# Reading a Charged and Greasy Surface: Designing a Minibinder Round by Round

The target is the DUF7793 domain-containing protein from Flavobacteriaceae, and its binding site poses a mixed chemical problem. Greasy and aromatic side chains (Leu91, Ile95, Phe98, Tyr99) lie among positive ones (Lys66, Arg69, Lys74, Arg94, Arg106), with negative Asp70 and Asp89 close by. A binder has to bury the first group and answer the charges of the others. How should each of its positions divide that work?

Target sequence: MGKTGYGNNQVADIHIDNGILHFVYKPNTILNLKNATAAVNQRLAVQKDRAYPIFCDVRGLVSSDKEGRDYLAKQGSVLVKAVGILASDPLTNRIISFYMNNSKPRIPTKVFSQRFAALSFLEKFTGSK

The binder is a 63-residue minibinder. Two helices do most of the touching, and a short tail follows the second.

Starting binder sequence: MDDDDDDTDARRREARRLARRFVRQIRRELRRSGASDEEIDEVIEEIERELRRFGAVLAFLFN

The predicted pose of the binder on its target:
């Protein structure tokens, strides 16, 4: 498999850097059950038994199907302290913000248009305390 | 044991309800600003494409 702190699969590059797990969708990714399962398994393998704040770069994601989404809804938040989502498109930011304001996610979650802002938010959850 | 499947189904139903509510809000805003029905439909189609694109991201919000 990959190096500790590294995991590569068809949908995402996954690694840990300075206490943050980076989950970066590859360009032109269409998520389905098979690759969602592989990505979650690789993320959990990289994390071992530790929870991490997650930086999730969704700019490479083009679409997803129902089975992939259902799998992530069940298993996608295991060992997650917080999520910082990088989505540079204003419409995407508005949609995600609407969901955040109108539901109560169980873990702290925010969307950002810039990488540095997402990482700054996540630093609060790196376990320095 | 279908508790996990039932909870996931409930969360998906909530996600769809929120999507419909968001769409209704956008339609009202566009109508108040004078947008034509065709302009509104184009914006709604774009919203629906983005929801399909980011459904995996929304999984974290509902579980």
């Amino acid at each position: 498999m990959g190096k500790t702190g590294y995991g590569n699969n068809q949908v995402a590059d996954i690694h840990i850097d300075n206490g943050i797990l980076h989950f970066v969708y590859k360009p032109n990714t269409i998520l389905n059950l098979k690759n969602a399962t592989a990505a979650v398994n690789q993320r959990l393998a990289v994390q071992k038994d530790r929870a991490y704040p997650i930086f999730c770069d969704v700019r490479g994601l083009v679409s997803s199907d129902k089975e992939g989404r259902d799998y992530l809804a069940k298993q996608g938040s295991v060992l997650v302290k917080a999520v910082g989502i990088l989505a540079s498109d204003p419409l995407t930011n508005r949609i995600i913000s609407f969901y955040m304001n109108n539901s109560k996610p169980r873990i702290p979650t925010k969307v950002f248009s810039q990488r540095f802002a997402a990482l700054s938010f996540l630093e609060k959850f790196t376990g320095s305390k | 044991m279908d508790d996990d499947d039932d909870d996931t189904d409930a969360r998906r139903r909530e996600a769809r309800r929120l999507a419909r509510r968001f769409v209704r809000q956008i339609r009202r805003e566009l109508r108040r600003s004078g947008a034509s029905d065709e302009e509104i439909d184009e914006v709604i189609e774009e919203i629906e494409r983005e929801l399909r694109r980011f459904g995996a991201v929304l999984a974290f919000l509902f579980n």

Every structure and every effect described here is a model's prediction; none has been tested in the laboratory.

Each round changes the working design, which is the best version so far. A change is kept only if the result is predicted to be better.

## Round 1: glutamate in place of Ile26

Ile26 is on the binder's first helix, where it only lightly touches the target's Arg94. Nearby, the binder's Glu29 forms a salt bridge with that same arginine. In which direction should glutamate at 26 shift affinity?

Upward: affinity is predicted to rise, and the change is kept. Glu26 now makes the salt bridge with Arg94, while Glu29 gives its own up. The likely reason is that a negative side chain suits this positive neighbor better than a greasy one does.

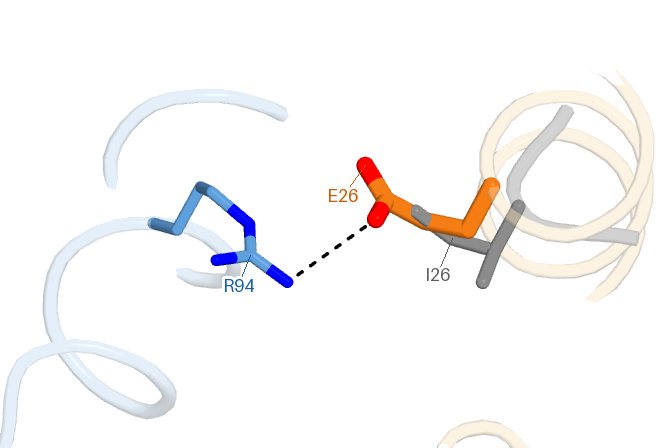
Glutamate in place of the binder's Ile26, beside the target's Arg94, with the old side chain in gray, the new one in orange and the target in blue. Only one of the repeated predictions is pictured each time, with dashes for its possible hydrogen bonds; the description keeps to bonds found in a majority of the models.

## Round 2: valine in place of Thr8, glycine in place of Leu18, glutamine in place of Leu51

Thr8 makes slight contact with the target's Ala73. Leu18, in the middle of the first helix, packs against Phe98, Tyr99 and Asn102. Leu51, on the second helix, rests on Ile95. Does this trio tend to improve binding or spoil it?

It is predicted to spoil it badly, so the working design stays as it was. The model gives no reliable placement for this variant, so there are no new contacts to read. Losing leucine's bulk at 18 is a reasonable suspect, but three changes came together and none can be blamed alone.

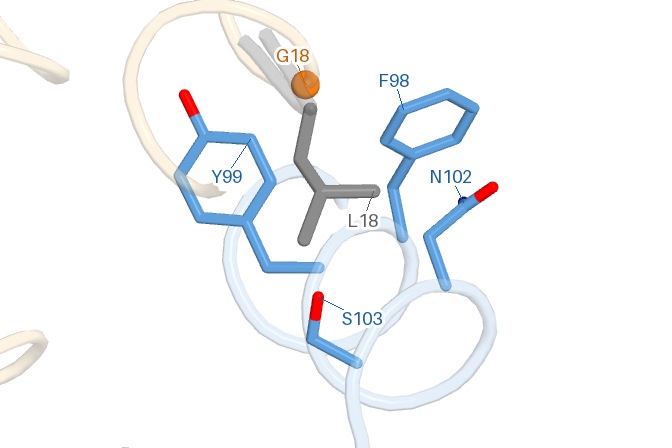
Glycine in place of the binder's Leu18, near the target's Phe98, Tyr99, Asn102 and Ser103.

## Round 3: methionine in place of Leu18, glutamine in place of Arg52

Leu18 still covers Phe98, Tyr99 and Asn102. Arg52, on the second helix, is only loosely near the target's Ser64. Methionine is also greasy, and glutamine is polar but uncharged. Does the pair affect how the binder binds?

It seems to: binding is predicted to weaken, and neither change is kept. Met18 still packs on Tyr99 and Asn102 but no longer on Phe98, while the backbone at Gln52 hydrogen-bonds to Ser64. The lost Phe98 contact may explain the decline, though the two changes were not separated.

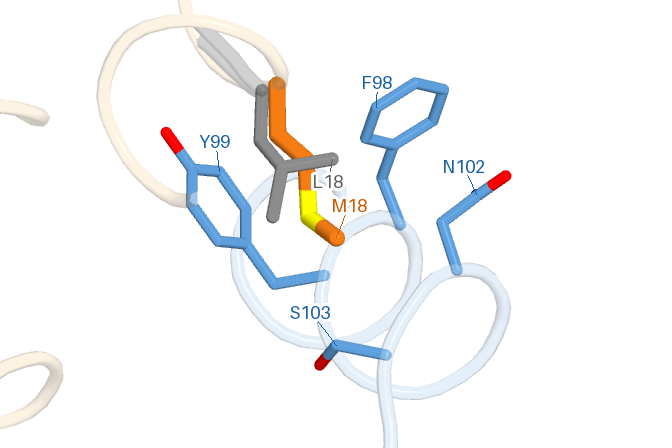
Methionine in place of the binder's Leu18, near the target's Phe98, Tyr99, Asn102 and Ser103.

## Round 4: glutamate in place of Leu18, aspartate in place of Arg21, threonine in place of Phe60

Leu18 has the same greasy role as before. Further along the same helix, Arg21 packs on Phe98 and Asn102 and hydrogen-bonds to Asn102. Phe60, near the end of the second helix, packs on Gly76. What happens to the favorability of binding when all three change?

It is predicted to go down, and by a lot; the working design is unchanged. Again the model cannot place the variant with confidence. A charge at 18, facing an aromatic patch, would probably be costly, but the round does not isolate it.

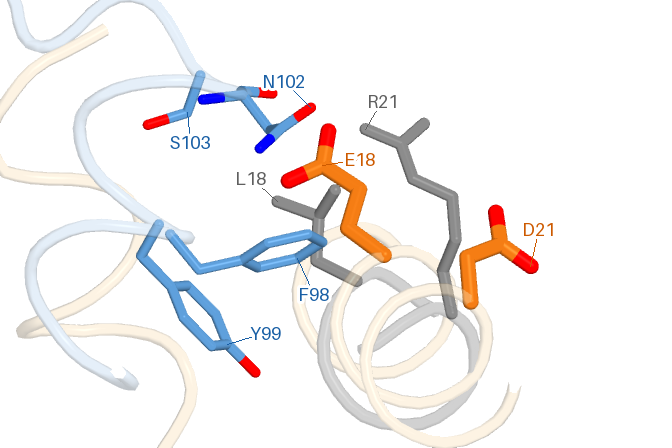
Glutamate in place of the binder's Leu18 and aspartate in place of Arg21, laid onto the earlier design's pose near the target's Phe98, Tyr99, Asn102 and Ser103.

## Round 5: threonine in place of Arg11, glutamine in place of Leu51

Arg11, on the first helix, lies close to the target's Arg106, positive near positive. Leu51 packs on Ile95. Do these two changes improve binding, or are they a liability?

Neither: the pair is predicted to be neutral, and it is not carried forward. Thr11 has no steady contact with the target, and Gln51 still packs on Ile95. Glutamine is long enough to cover that isoleucine, which may be why so little changes.

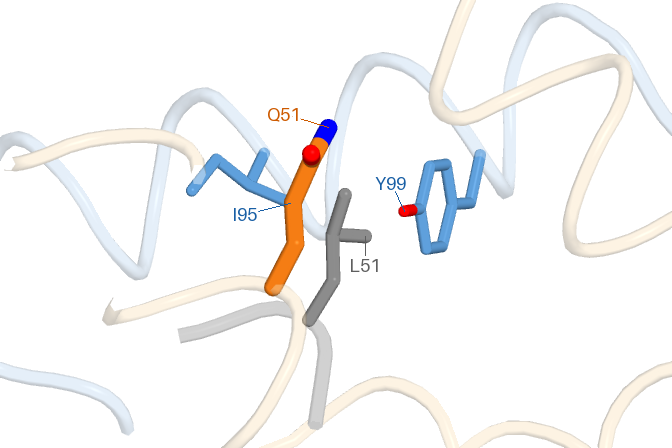
Glutamine in place of the binder's Leu51, near the target's Ile95 and Tyr99.

## Round 6: leucine in place of Glu50, glutamine in place of Leu51, histidine in place of Leu61

Glu50, on the second helix, packs on Leu91 and hydrogen-bonds to Thr92, but its negative charge sits near the target's Asp89. Leu51 packs on Ile95, and Leu61, in the tail, on Thr109. With all three replaced, does the binder hold the target more or less avidly?

More avidly, according to the prediction, and all three changes are kept. Leu50 packs on Leu91 and Ile95, Gln51 stays on Ile95, and His61 hydrogen-bonds to Tyr25 and packs on Leu72. Glu46 loses its contact with Leu91. Removing a negative charge from beside Asp89 probably helps, but the gain belongs to the set.

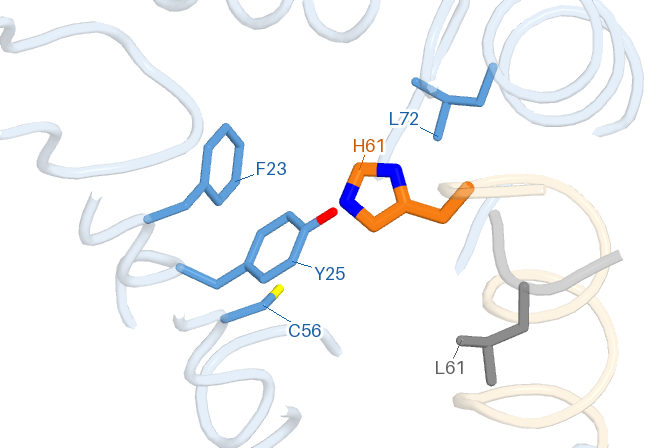
Histidine in place of the binder's Leu61, near the target's Phe23, Tyr25, Cys56 and Leu72, with the old binder laid onto the new pose.

## Round 7: aspartate in place of Arg11, alanine in place of Leu18, aspartate in place of Glu26

Arg11 is still near Arg106. Leu18 packs on Phe98, Tyr99, Asn102 and now Ser103. Glu26 holds its salt bridge with Arg94. Which way should affinity move with this trio?

Downward, and the predicted drop is large; the working design stays. The model offers no dependable pose. Alanine and aspartate are both shorter than the residues they replace, so lost reach at 18 and 26 is a plausible cause, with no way to apportion it.

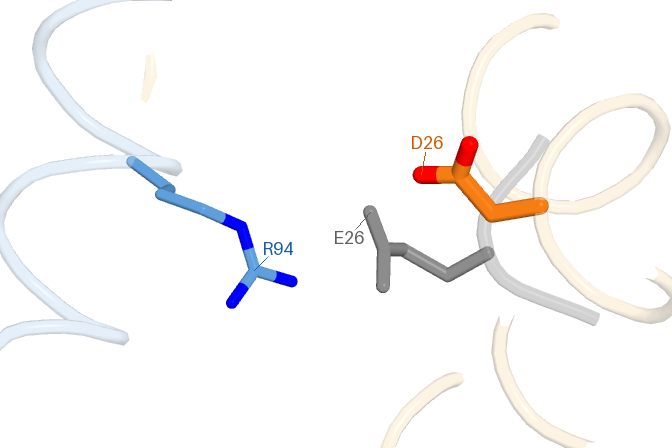
Aspartate in place of the binder's Glu26, laid onto the earlier design's pose beside the target's Arg94.

## Round 8: histidine in place of Arg21, histidine in place of Leu50, lysine in place of Ala59

Arg21 packs on Phe98 and hydrogen-bonds to Asn102. Leu50 covers Leu91 and Ile95. Ala59, late in the second helix, packs on Tyr99. Would these three tend to improve binding or spoil it?

They are predicted to spoil it severely, and none is kept. Yet the modelled contacts look busy: His50 hydrogen-bonds to Asp89 and packs on Leu91, Thr92 and Ile95, and Lys59 forms a salt bridge with Asp70. Lys59 also crowds the positive Arg69, and His21 loses the bond to Asn102. These contacts do not explain so large a fall.

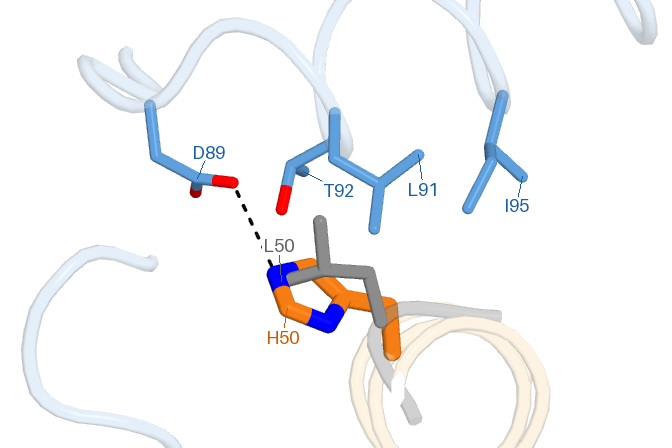
Histidine in place of the binder's Leu50, near the target's Asp89, Leu91, Thr92 and Ile95.

## Round 9: valine in place of Thr8, glutamate in place of Arg21

Thr8 lightly touches Asp70, Ala73 and Lys74. Arg21 packs on Phe98 and hydrogen-bonds to Asn102. Does swapping both affect binding?

It seems to: binding is predicted to improve, and both changes are kept. Val8 now packs on Ala73 and Lys74. Glu21 stays against Phe98 without the bond to Asn102, and His61 gains contacts with Met100 and Thr109. Valine's greasier side chain may suit Ala73 better, though the pair shares the credit.

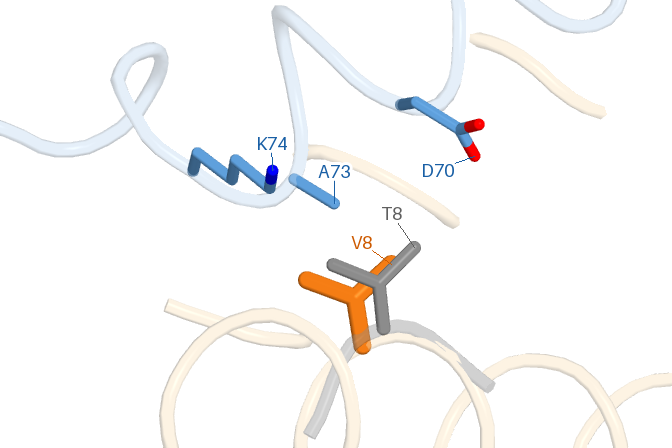
Valine in place of the binder's Thr8, near the target's Asp70, Ala73 and Lys74.

## Round 10: isoleucine in place of Gln51

Gln51 packs on the target's Ile95. Isoleucine would set grease against grease. What does that do to the favorability of binding?

It is predicted to go down, so Gln51 stays. Ile51 only grazes Ile95 and Tyr99, and His61 loses Met100, although Leu58 gains a contact with Ile96 and the backbone of Ala15 hydrogen-bonds to Tyr99. The weaker contact with Ile95 is the likeliest reason: being greasy is not enough if the shape fits less well.

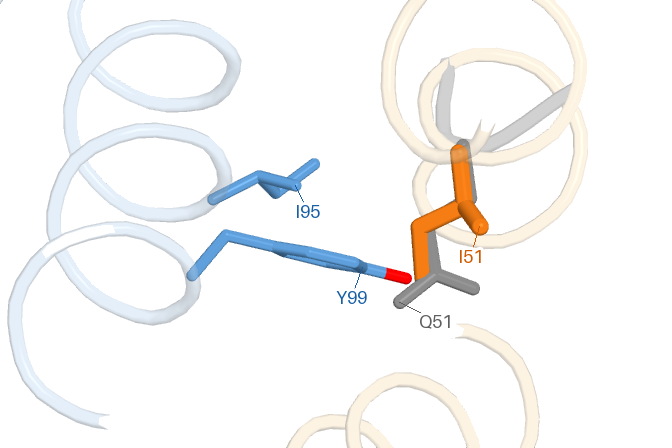
Isoleucine in place of the binder's Gln51, near the target's Ile95 and Tyr99.

## Round 11: alanine in place of Gly55

Gly55 is in the second helix, only just within reach of the target's Ser64 and Arg69. Does one added methyl group improve binding, or is it a liability?

It is predicted to improve binding, and it is kept. Ala55 packs on Arg69. Alanine also favors a helix more than glycine does, so a steadier helix probably contributes.

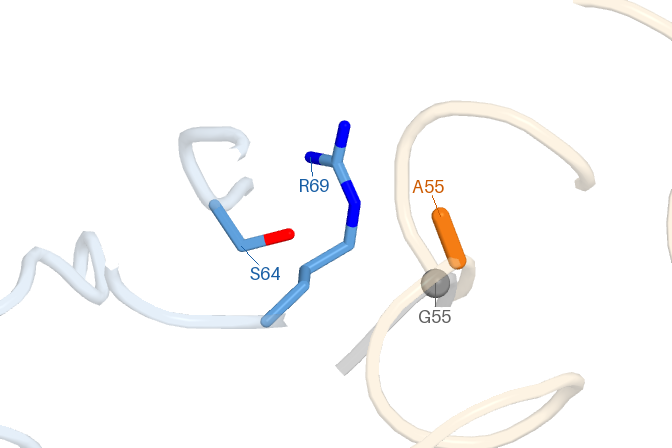
Alanine in place of the binder's Gly55, near the target's Ser64 and Arg69.

## Round 12: glutamate in place of Asp5, arginine in place of Asp7, arginine in place of Glu46

Near the start of the first helix, Asp5 pairs with the target's Lys74 and Asp7 with Arg106, both as salt bridges. Glu46, on the second helix, lightly touches Leu91. After these changes, does the binder bind more or less avidly?

Apparently neither; predicted binding looks unchanged, and the working design stands. Glu5 keeps the bridge to Lys74. Arg7 now faces Arg106 with like charge, while Arg46 gains a salt bridge with Asp89 and packs on Leu91. One charge pairing lost and another gained may roughly cancel.

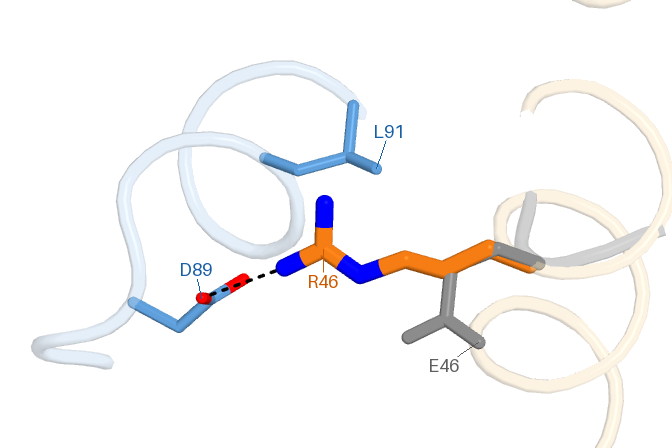
Arginine in place of the binder's Glu46, near the target's Asp89 and Leu91.

## Round 13: glycine in place of Leu18

Here glycine at 18 comes alone. Leu18 packs on Phe98, Tyr99, Asn102 and Ser103. Which way does affinity go?

Downward, with a large predicted drop, so Leu18 stays. Gly18 barely reaches Phe98 and loses the other three. With no side chain to fill the space, the greasy contact is probably what goes missing, and this time no other change shares the blame.

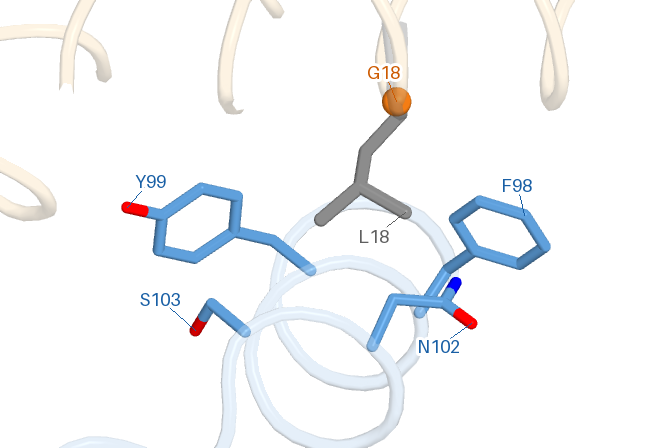
Glycine in place of the binder's Leu18, near the target's Phe98, Tyr99, Asn102 and Ser103.

## Round 14: threonine in place of Arg11, leucine in place of Phe62

Arg11 remains near Arg106. Phe62, in the tail, packs on Cys56, Val80 and Val83. Does the pair tend to improve binding or spoil it?

It seems to do neither, by prediction, and it is not adopted. Thr11 packs on Ala73, Leu62 shifts to Ser103, and Phe60 picks up Ser77. The tail may simply have more than one acceptable resting place.

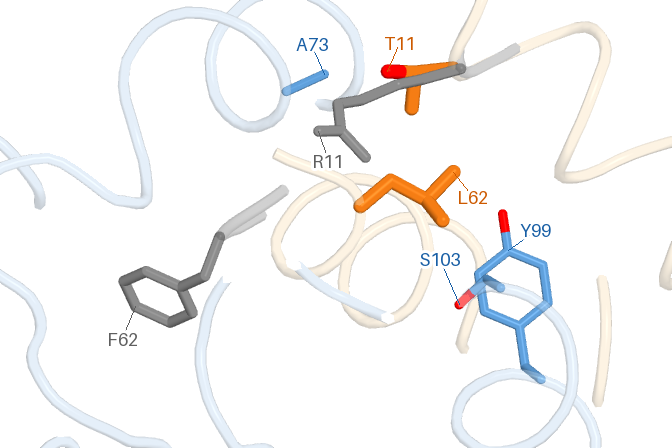
Leucine in place of the binder's Phe62 and threonine in place of Arg11, near the target's Ala73, Tyr99 and Ser103, with the old binder laid onto the new pose.

## Round 15: glutamine in place of Val8, isoleucine in place of Ala15, valine in place of Phe54

Val8 packs on Ala73 and Lys74. Ala15, on the first helix, just touches Tyr99. Phe54, on the second, packs on Val58 and Thr92. Does this trio affect binding?

It seems to: binding is predicted to weaken greatly, and nothing is kept. Gln8 holds only Lys74, Ile15 packs on Tyr99, Val54 moves to Ile95, Ile96 and Tyr99, and Leu18 loses Ser103. Bulk added at 15 and removed at 54 may disturb how the helices sit, but the causes cannot be separated.

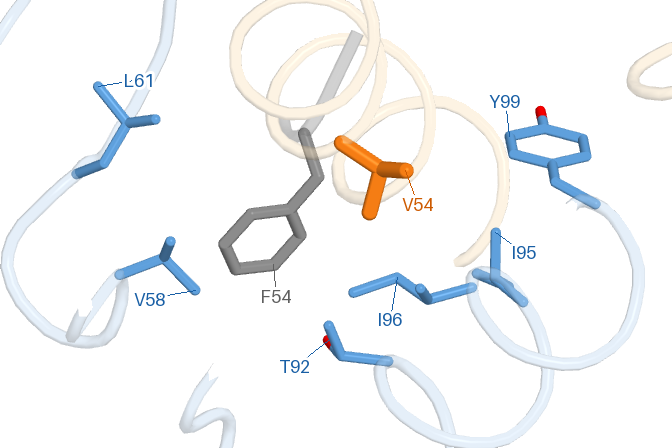
Valine in place of the binder's Phe54, near the target's Val58, Leu61, Thr92, Ile95, Ile96 and Tyr99.

## Round 16: alanine in place of Phe60

Phe60 packs on Arg69 and Ala73, and its backbone hydrogen-bonds to the backbone of Ala73. How is the favorability of binding affected when the ring is removed?

It is predicted to be unaffected, and Phe60 stays. Ala60 packs on Leu72 instead, and Val8 loses its contact with Ala73. The large ring was probably contributing little here.

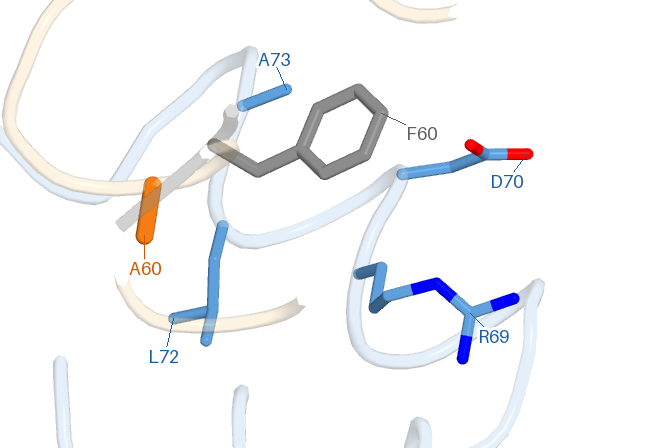
Alanine in place of the binder's Phe60, near the target's Arg69, Asp70, Leu72 and Ala73.

## Round 17: methionine in place of Arg53

Arg53, on the second helix, uses its side chain to hydrogen-bond to the backbone of the target's Arg59 and Leu61, and it packs on Val62. Does methionine improve binding, or is it a liability?

It is a liability, by prediction, and Arg53 stays. Met53 packs on Val62 and Ser63 but cannot make the hydrogen bonds. Losing that polar link is the likely cost.

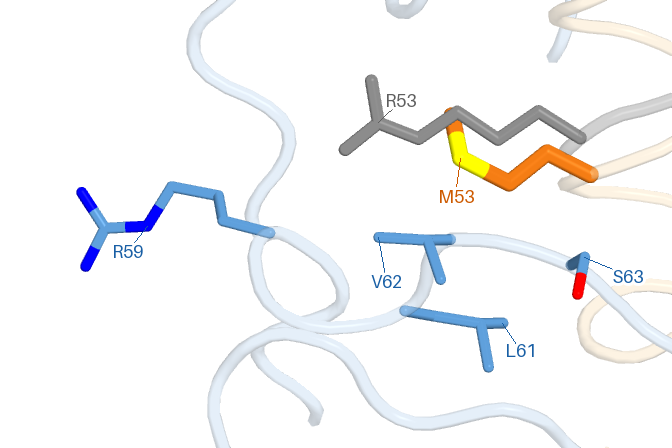
Methionine in place of the binder's Arg53, near the target's Arg59, Leu61, Val62 and Ser63.

## What this target wants from a binder

The best design is the one left after alanine replaced Gly55. It also carries Val8, Glu21, Glu26, Leu50, Gln51 and His61, and it is predicted to bind far better than the start.

Final binder sequence: MDDDDDDVDARRREARRLAREFVRQERRELRRSGASDEEIDEVIEEIERLQRRFAAVLAFHFN

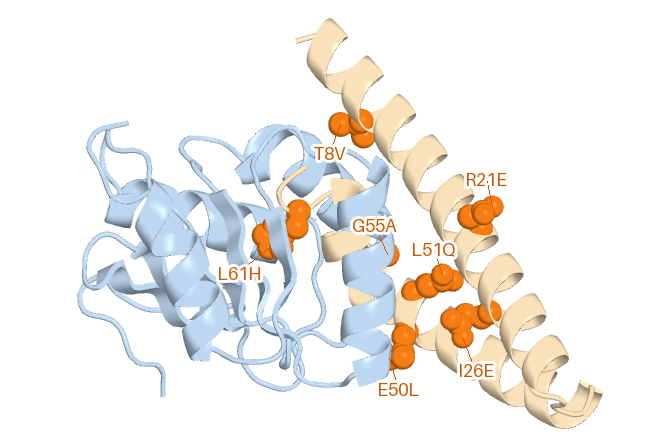
The whole final complex, with the target in pale blue, the binder in pale orange and the side chains that differ from the start as orange spheres.

The predictions favor a full-sized greasy side chain at 18, set against Phe98 and Tyr99. Glycine alone is very costly there, and every round that replaced this leucine lost ground, though the methionine, alanine and glutamate versions came with other changes.

They also favor matching the target's charges and polar groups. Glutamate at 26 answers Arg94, and arginine at 53 holds the backbone of Arg59 and Leu61 in the model; methionine is a poor substitute there. Near Asp89, leucine at 50 came with a gain and histidine with a loss, both in company, so that lesson is tentative. So is the case for valine at 8, which rose with glutamate at 21 but could not rescue a trio that lacked Leu18.

In the second helix, alanine suits 55 better than glycine, and glutamine suits 51 better than isoleucine. Other places look forgiving: alanine at 60 changes little, and so do threonine at 11 and leucine at 62 in the pairs tried. What to avoid, then, is hollowing out the contact at 18, trading the polar link at 53 for grease, and assuming that more modelled contacts always mean tighter predicted binding.